The binder, a nanobody, covers a patch of its target made of exposed loops and the ends of nearby helices. The patch is rich in acidic residues, with small glycines and serines between them and a few basic residues at its edges. The target is a class I SAM-dependent methyltransferase, or possibly one domain of it. All structures and binding outcomes here are computed predictions; none has been measured.

Target sequence: MISKEKIVKDYEYFWENVWDSSDDWRDSGEGALRKRAMELLPTDSGRILDLGCGNGIAMSVLDEKSIEAIGCDISLRALKDARRHGEVARADGTRLPFRSASFGSVLMLDALEHVVEKSLLVRECWRVLRESGSVILTTPLPAATDGLGDRRQPYDRPVTYSDIASMTRGLFRLRFARGVFQVRQVRGLTRILRSIPTQFFLKFPVLLDKSSEILLVLEKTATPDQA

Starting binder sequence: QVQLQESGGGLVQAGGSLRLSCAASGTTISNQYMGWYRQAPGKQREWVAGIRSGGRTEYADFVKGRFTISRDNAKNTVFLQMNSLKPEDTAVYYCNRARVKSREPVDPWGKGTQVTVSS

Residues are numbered sequentially along each chain, so the binder's numbers follow no antibody scheme. Its three binding loops are CDR1, CDR2 and CDR3. In the starting model, CDR1 lies along target residues T43 to G46 and S66 to E68. CDR2 offers R52 and R56 to the acids E68 and E87. CDR3 runs past D63 and E64 towards G86 and E87. Each candidate below edits the parent sequence, meaning the best design so far.

### Candidate 1: positions 30, 53 and 100

Explain how S to A at position 30, S to K at position 53 and V to P at position 100 together change predicted binding to the target.

They are expected to erode it severely, and the parent sequence stands. In the parent, the S30 side chain hydrogen-bonds to the backbone of target T43, S53 hydrogen-bonds to E68, and the V100 backbone hydrogen-bonds to D63. The candidate's model settles on no reliable placement, so its new contacts cannot be read. One possible factor is P100, since proline's backbone can form fewer hydrogen bonds. The three edits are not separated.

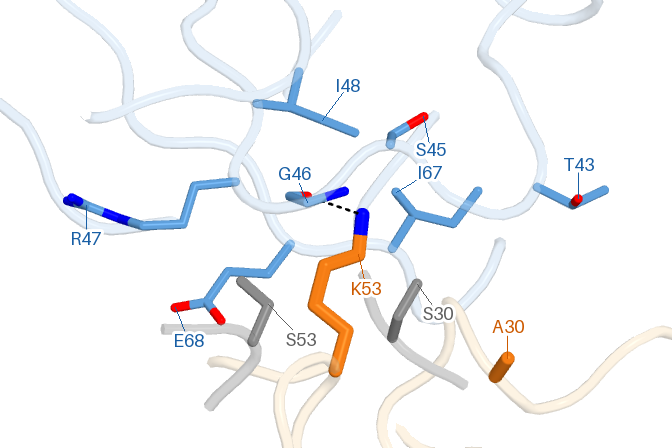
S to K at position 53 and S to A at position 30, near target residues T43, G46 and E68; old side chains are gray, new ones orange and target residues blue. Here and below, any dashes link polar atoms that lie close in one sampled model; only those that persist from model to model count as bonds in the text.

### Candidate 2: positions 31 and 97

After N to D at position 31 in CDR1 and R to Y at position 97 in CDR3, how well is this binder predicted to bind?

Probably far less well than before, so the parent sequence is kept. N31 packs against target G46 and shares a backbone-to-backbone hydrogen bond with E68, while R97 only grazes K65 and S66. The edited loops have no dependable modelled position. Both edits make the binder more negative, which probably suits an acidic surface poorly, though the pair cannot show which one matters more.

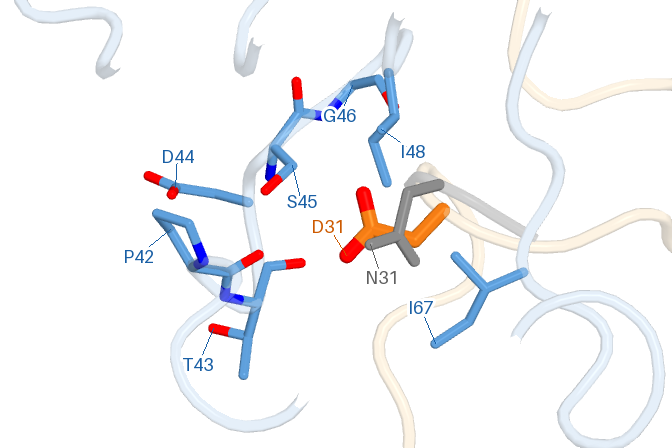
N to D at position 31, laid onto the earlier design's pose, near target residues T43, S45, G46 and I67.

### Candidate 3: positions 53, 99 and 106

Is the candidate with S to Y at position 53, R to S at position 99 and V to Y at position 106 expected to keep, gain or lose binding to the target?

It is likely to lose a great deal, and the parent sequence is unchanged. S53 hydrogen-bonds to target E68, R99 lies against D63 and E64, and V106 packs on S66. None of the three replacements can be placed with confidence. Trading R99 for serine removes a positive charge beside two acids, which may contribute, but the blame cannot be divided among the edits.

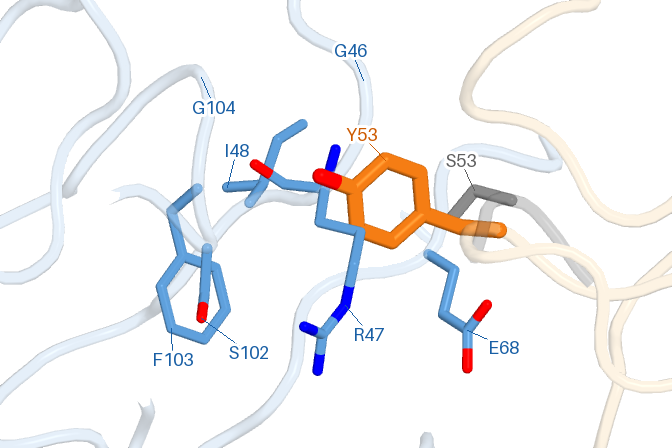
S to Y at position 53, laid onto the earlier design's pose, near target residues G46, R47 and E68.

### Candidate 4: position 53

For predicted binding to the target, is S to G at position 53 an upgrade or a downgrade?

An upgrade, and G53 joins the parent sequence. This is surprising on contacts alone: the hydrogen bonds from S53 to target E68 disappear, as does the backbone bond between N31 and E68, and G53 merely brushes G46. The listed contacts therefore don't explain the gain. Glycine has no side chain to accommodate, so extra room in CDR2 is a reasonable guess.

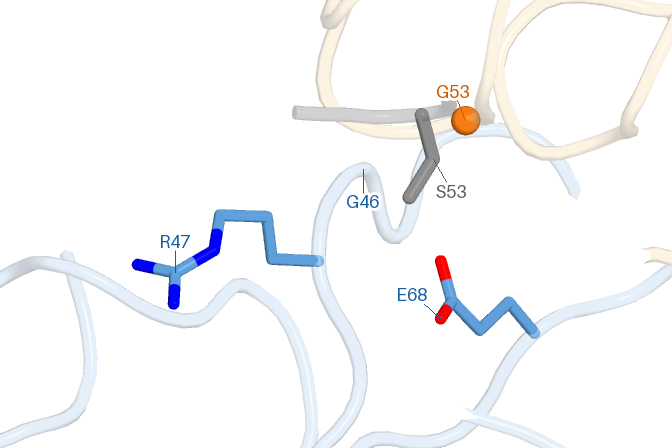
S to G at position 53, near target residues G46, R47 and E68.

### Candidate 5: positions 33 and 106

Assess whether Y to I at position 33 and V to R at position 106 together damage predicted binding to the target.

They don't; binding is expected to improve, and both edits enter the parent sequence. I33 keeps the backbone-to-backbone hydrogen bond with target S66 and adds packing on E68. V106 had only light contact with the target, whereas the R106 side chain hydrogen-bonds to the backbone of E64 and packs on E64 and K65, probably because arginine reaches further. There are costs: R52 loses its salt bridge with E87, and R99 its packing on D63 and E64. The gain belongs to the pair.

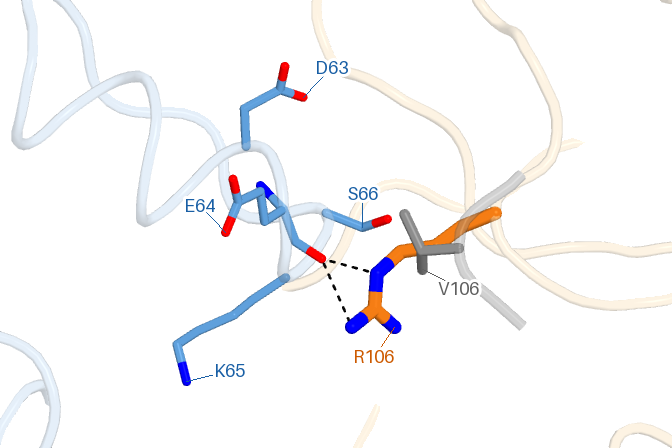
V to R at position 106, near target residues D63, E64, K65 and S66.

### Candidate 6: position 101

Explain how K to P at position 101 in CDR3 changes predicted binding to the target.

It is expected to erode binding severely, so K101 stays in the parent sequence. That lysine packs on target H85 and G86, close to the acid E87. With proline, the model no longer gives a trustworthy arrangement of the interface. Proline is rigid, and it may hold this loop in a shape that doesn't suit the surface. As the only edit, it accounts for the whole predicted drop.

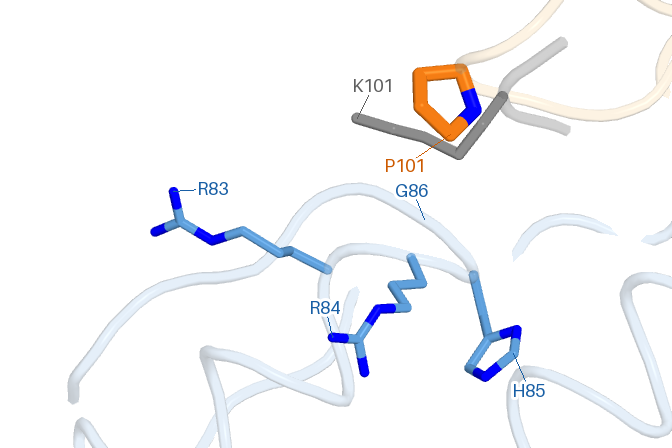
K to P at position 101, near target residues R83, R84, H85 and G86.

### Candidate 7: position 53

After G to S at position 53, which restores the starting residue, how well is this binder predicted to bind?

Probably far less well than before, and the parent sequence keeps G53. The glycine only skims target G46, so little direct contact is at stake. Even so, the serine version has no confident placement. Serine is the larger residue, and crowding in CDR2 may again be the issue, but the contacts don't explain so large a drop.

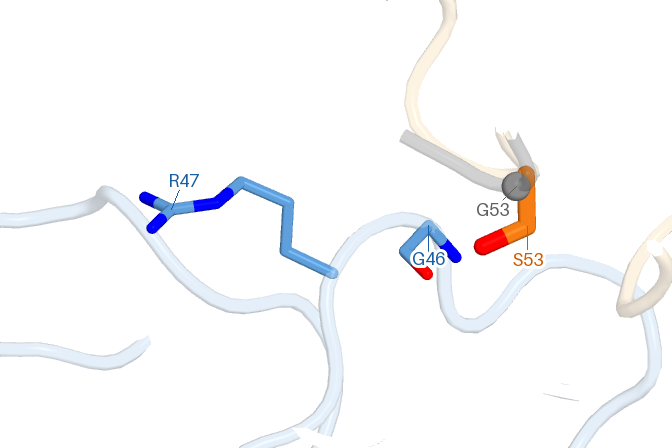
G to S at position 53, laid onto the earlier design's pose, near target residues G46 and R47.

### Candidate 8: positions 31, 53 and 54

Is the candidate with N to Q at position 31, G to Y at position 53 and G to Y at position 54 expected to keep, gain or lose binding to the target?

It is likely to lose much of it, and the parent sequence carries on. New contacts do appear: the Q31 side chain hydrogen-bonds to the backbone of target S45 and G46, and Y53 packs on G46. Y54, however, finds no lasting partner, R52 loses its packing on E68, and K101 its packing on H85. Two bulky tyrosines in place of glycines may disturb CDR2, though Q31 could share the blame.

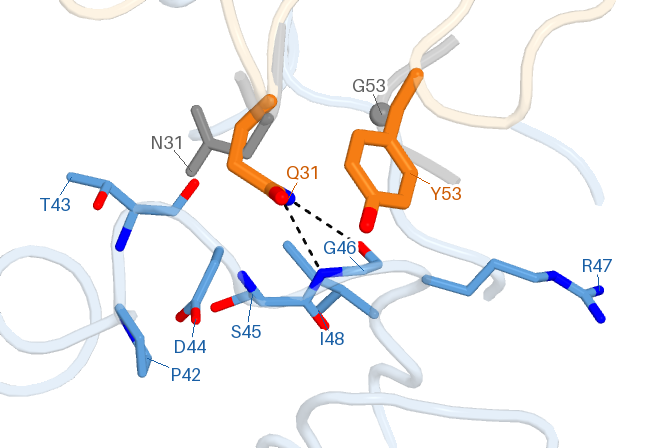
N to Q at position 31 and G to Y at position 53, near target residues T43, S45 and G46.

### Candidate 9: positions 30, 32 and 106

For predicted binding to the target, is the candidate with S to G at position 30, Q to Y at position 32 and R to V at position 106 an upgrade or a downgrade?

An upgrade, and all three edits enter the parent sequence. Two contacts shrink: G30 loses the side-chain hydrogen bond to the backbone of target T43, and V106 gives up most of what R106 held at E64 and K65. In return, Y32 packs on both S66 and I67, where Q32 packed on S66 alone. N31 gains a hydrogen bond to the backbone of S45, and the I33 backbone gains one to S66. Tyrosine's aromatic ring probably suits the greasy I67, but the edits are not tested apart.

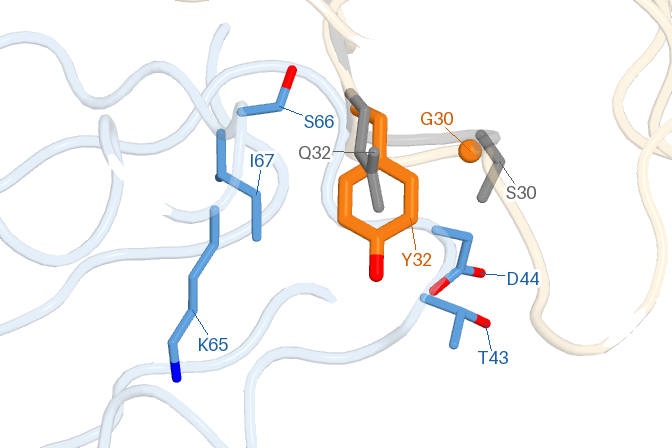
Q to Y at position 32 and S to G at position 30, near target residues T43, S66 and I67.

### Candidate 10: positions 28, 54 and 98

Assess whether T to L at position 28, G to L at position 54 and A to Q at position 98 together damage predicted binding to the target.

They do; binding is expected to suffer, and the parent sequence is retained. L28 still packs on target T43, and L54 gains packing on G46. At position 98, the backbone hydrogen bond to S66 disappears, leaving Q98 with only a passing touch. I33 also loses its packing on E68. The bulkier glutamine may disturb a close backbone contact, although the other two edits could contribute.

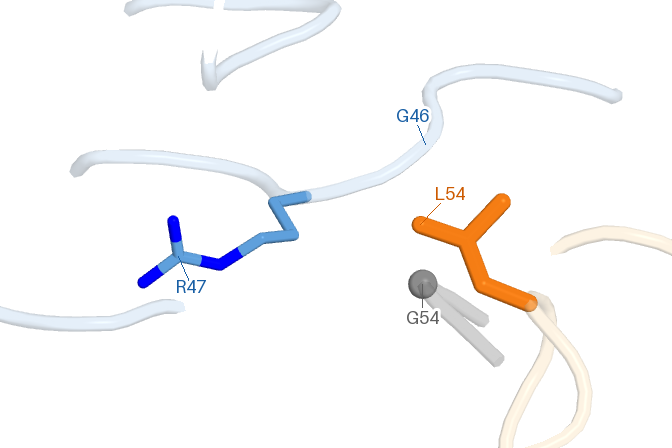
G to L at position 54, near target residues G46 and R47.

### Candidate 11: position 31

Explain how N to T at position 31 changes predicted binding to the target.

It is expected to erode binding, so N31 remains in the parent sequence. The N31 side chain hydrogen-bonds to the backbone of target P42 and S45, and the residue packs on T43 and I67. T31 appears to do more, with side-chain hydrogen bonds to the backbone from P42 through S45, plus a backbone-to-backbone bond with T43. The contacts don't explain the loss, which is a useful warning: a longer list of bonds need not mean better predicted binding.

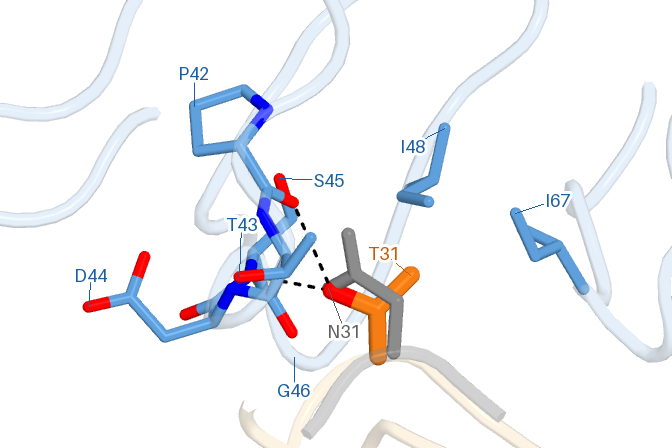
N to T at position 31, near target residues P42, T43, D44 and S45.

### Candidate 12: positions 32 and 53

After Y to R at position 32 and G to A at position 53, how well is this binder predicted to bind?

Probably far less well than before, and neither edit is carried forward. The R32 side chain hydrogen-bonds to the backbone of target K65 and still packs on I67, but the packing on S66 is gone. A53 packs on G46. Elsewhere, I33 and A98 both lose backbone hydrogen bonds to S66, and N31 loses its bond to the backbone of S45. Placing arginine's positive charge near K65 may be unfavorable, but A53 could also be involved.

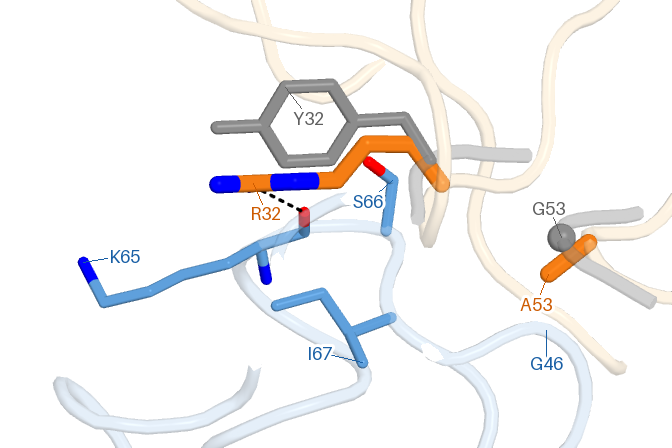
Y to R at position 32 and G to A at position 53, near target residues G46, K65, S66 and I67.

### Candidate 13: positions 30, 32 and 101

Is the candidate with G to H at position 30, Y to H at position 32 and K to Y at position 101 expected to keep, gain or lose binding to the target?

It is likely to lose much of it, and the parent sequence holds. H32 keeps the packing on target S66 and I67 and hydrogen-bonds to the backbone of K65; Y101 keeps G86 and hydrogen-bonds to the backbone of E87. Against that, T28 loses T43, N31 loses I67 and I33 loses E68. Removing lysine's positive charge near E87 may hurt, but three edits together leave the cause open.

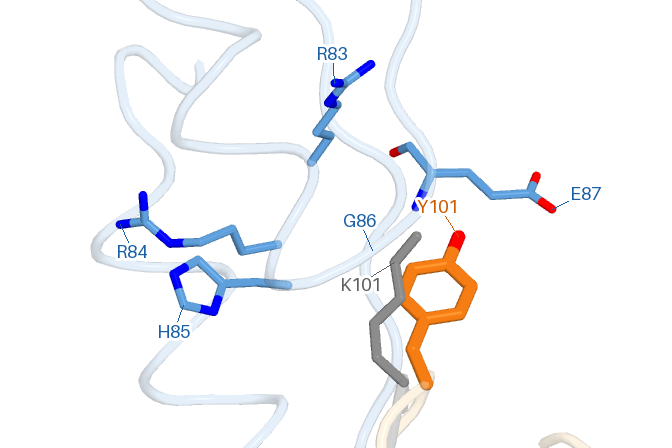
K to Y at position 101, near target residues H85, G86 and E87.

### Candidate 14: positions 30 and 53

For predicted binding to the target, is the candidate with G to S at position 30 and G to S at position 53 an upgrade or a downgrade?

A downgrade, so both glycines stay. S30 packs on target D44, while S53 hardly meets G46. R52 gains a salt bridge with E87, but R99 loses its own with D63, T28 lets go of T43, and N31 of I67. Serine takes more room than glycine at both positions, which may shift the neighbouring contacts. The pair does not show which serine costs more.

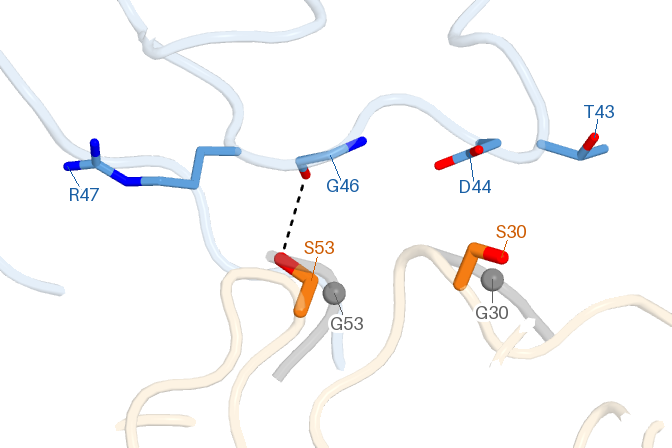
G to S at position 30 and G to S at position 53, near target residues T43, D44, G46 and R47.

### The best design and what the target wants

The best design is the parent sequence that emerged from candidate 9. It differs from the start by S to G at position 30, Q to Y at position 32, Y to I at position 33 and S to G at position 53, with V106 back in place. It is predicted to bind far better than the starting design.

Final binder sequence: QVQLQESGGGLVQAGGSLRLSCAASGTTIGNYIMGWYRQAPGKQREWVAGIRGGGRTEYADFVKGRFTISRDNAKNTVFLQMNSLKPEDTAVYYCNRARVKSREPVDPWGKGTQVTVSS

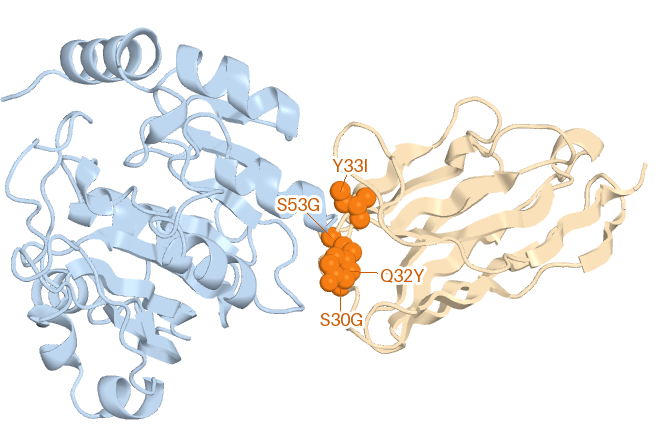
The whole final complex, with the target in pale blue, the binder in pale orange, and the side chains that differ from the start as orange spheres.

What do the predictions favor against this target? In CDR1, they favor asparagine at position 31, whose side chain bonds to the backbone of P42 and S45. Threonine alone lowers predicted binding there, and aspartate and glutamine fall in company with other edits. Tyrosine at 32, against S66 and I67, and isoleucine at 33, against S66 and E68, both arrive in improved groups, so their separate worth is unproven. Glycine at 30 has similar, shared support.

In CDR2, position 53 wants glycine. Serine alone is much worse in the improved design, and every larger residue tried there falls too, though always alongside other edits. R52, never edited, forms a salt bridge with E68.

In CDR3, K101 should stay: proline alone is costly, and tyrosine fails in a group. R99 suits the acids D63 and E64, while A98 and V100 offer backbone hydrogen bonds to S66 and D63; edits at these three positions fail only in groups. Position 106 is unsettled, since both valine and arginine appear in improved designs.

The things to avoid are bulk beside G46, added negative charge near the acidic patch, and proline at position 101. It is also unwise to judge an edit by its number of contacts alone.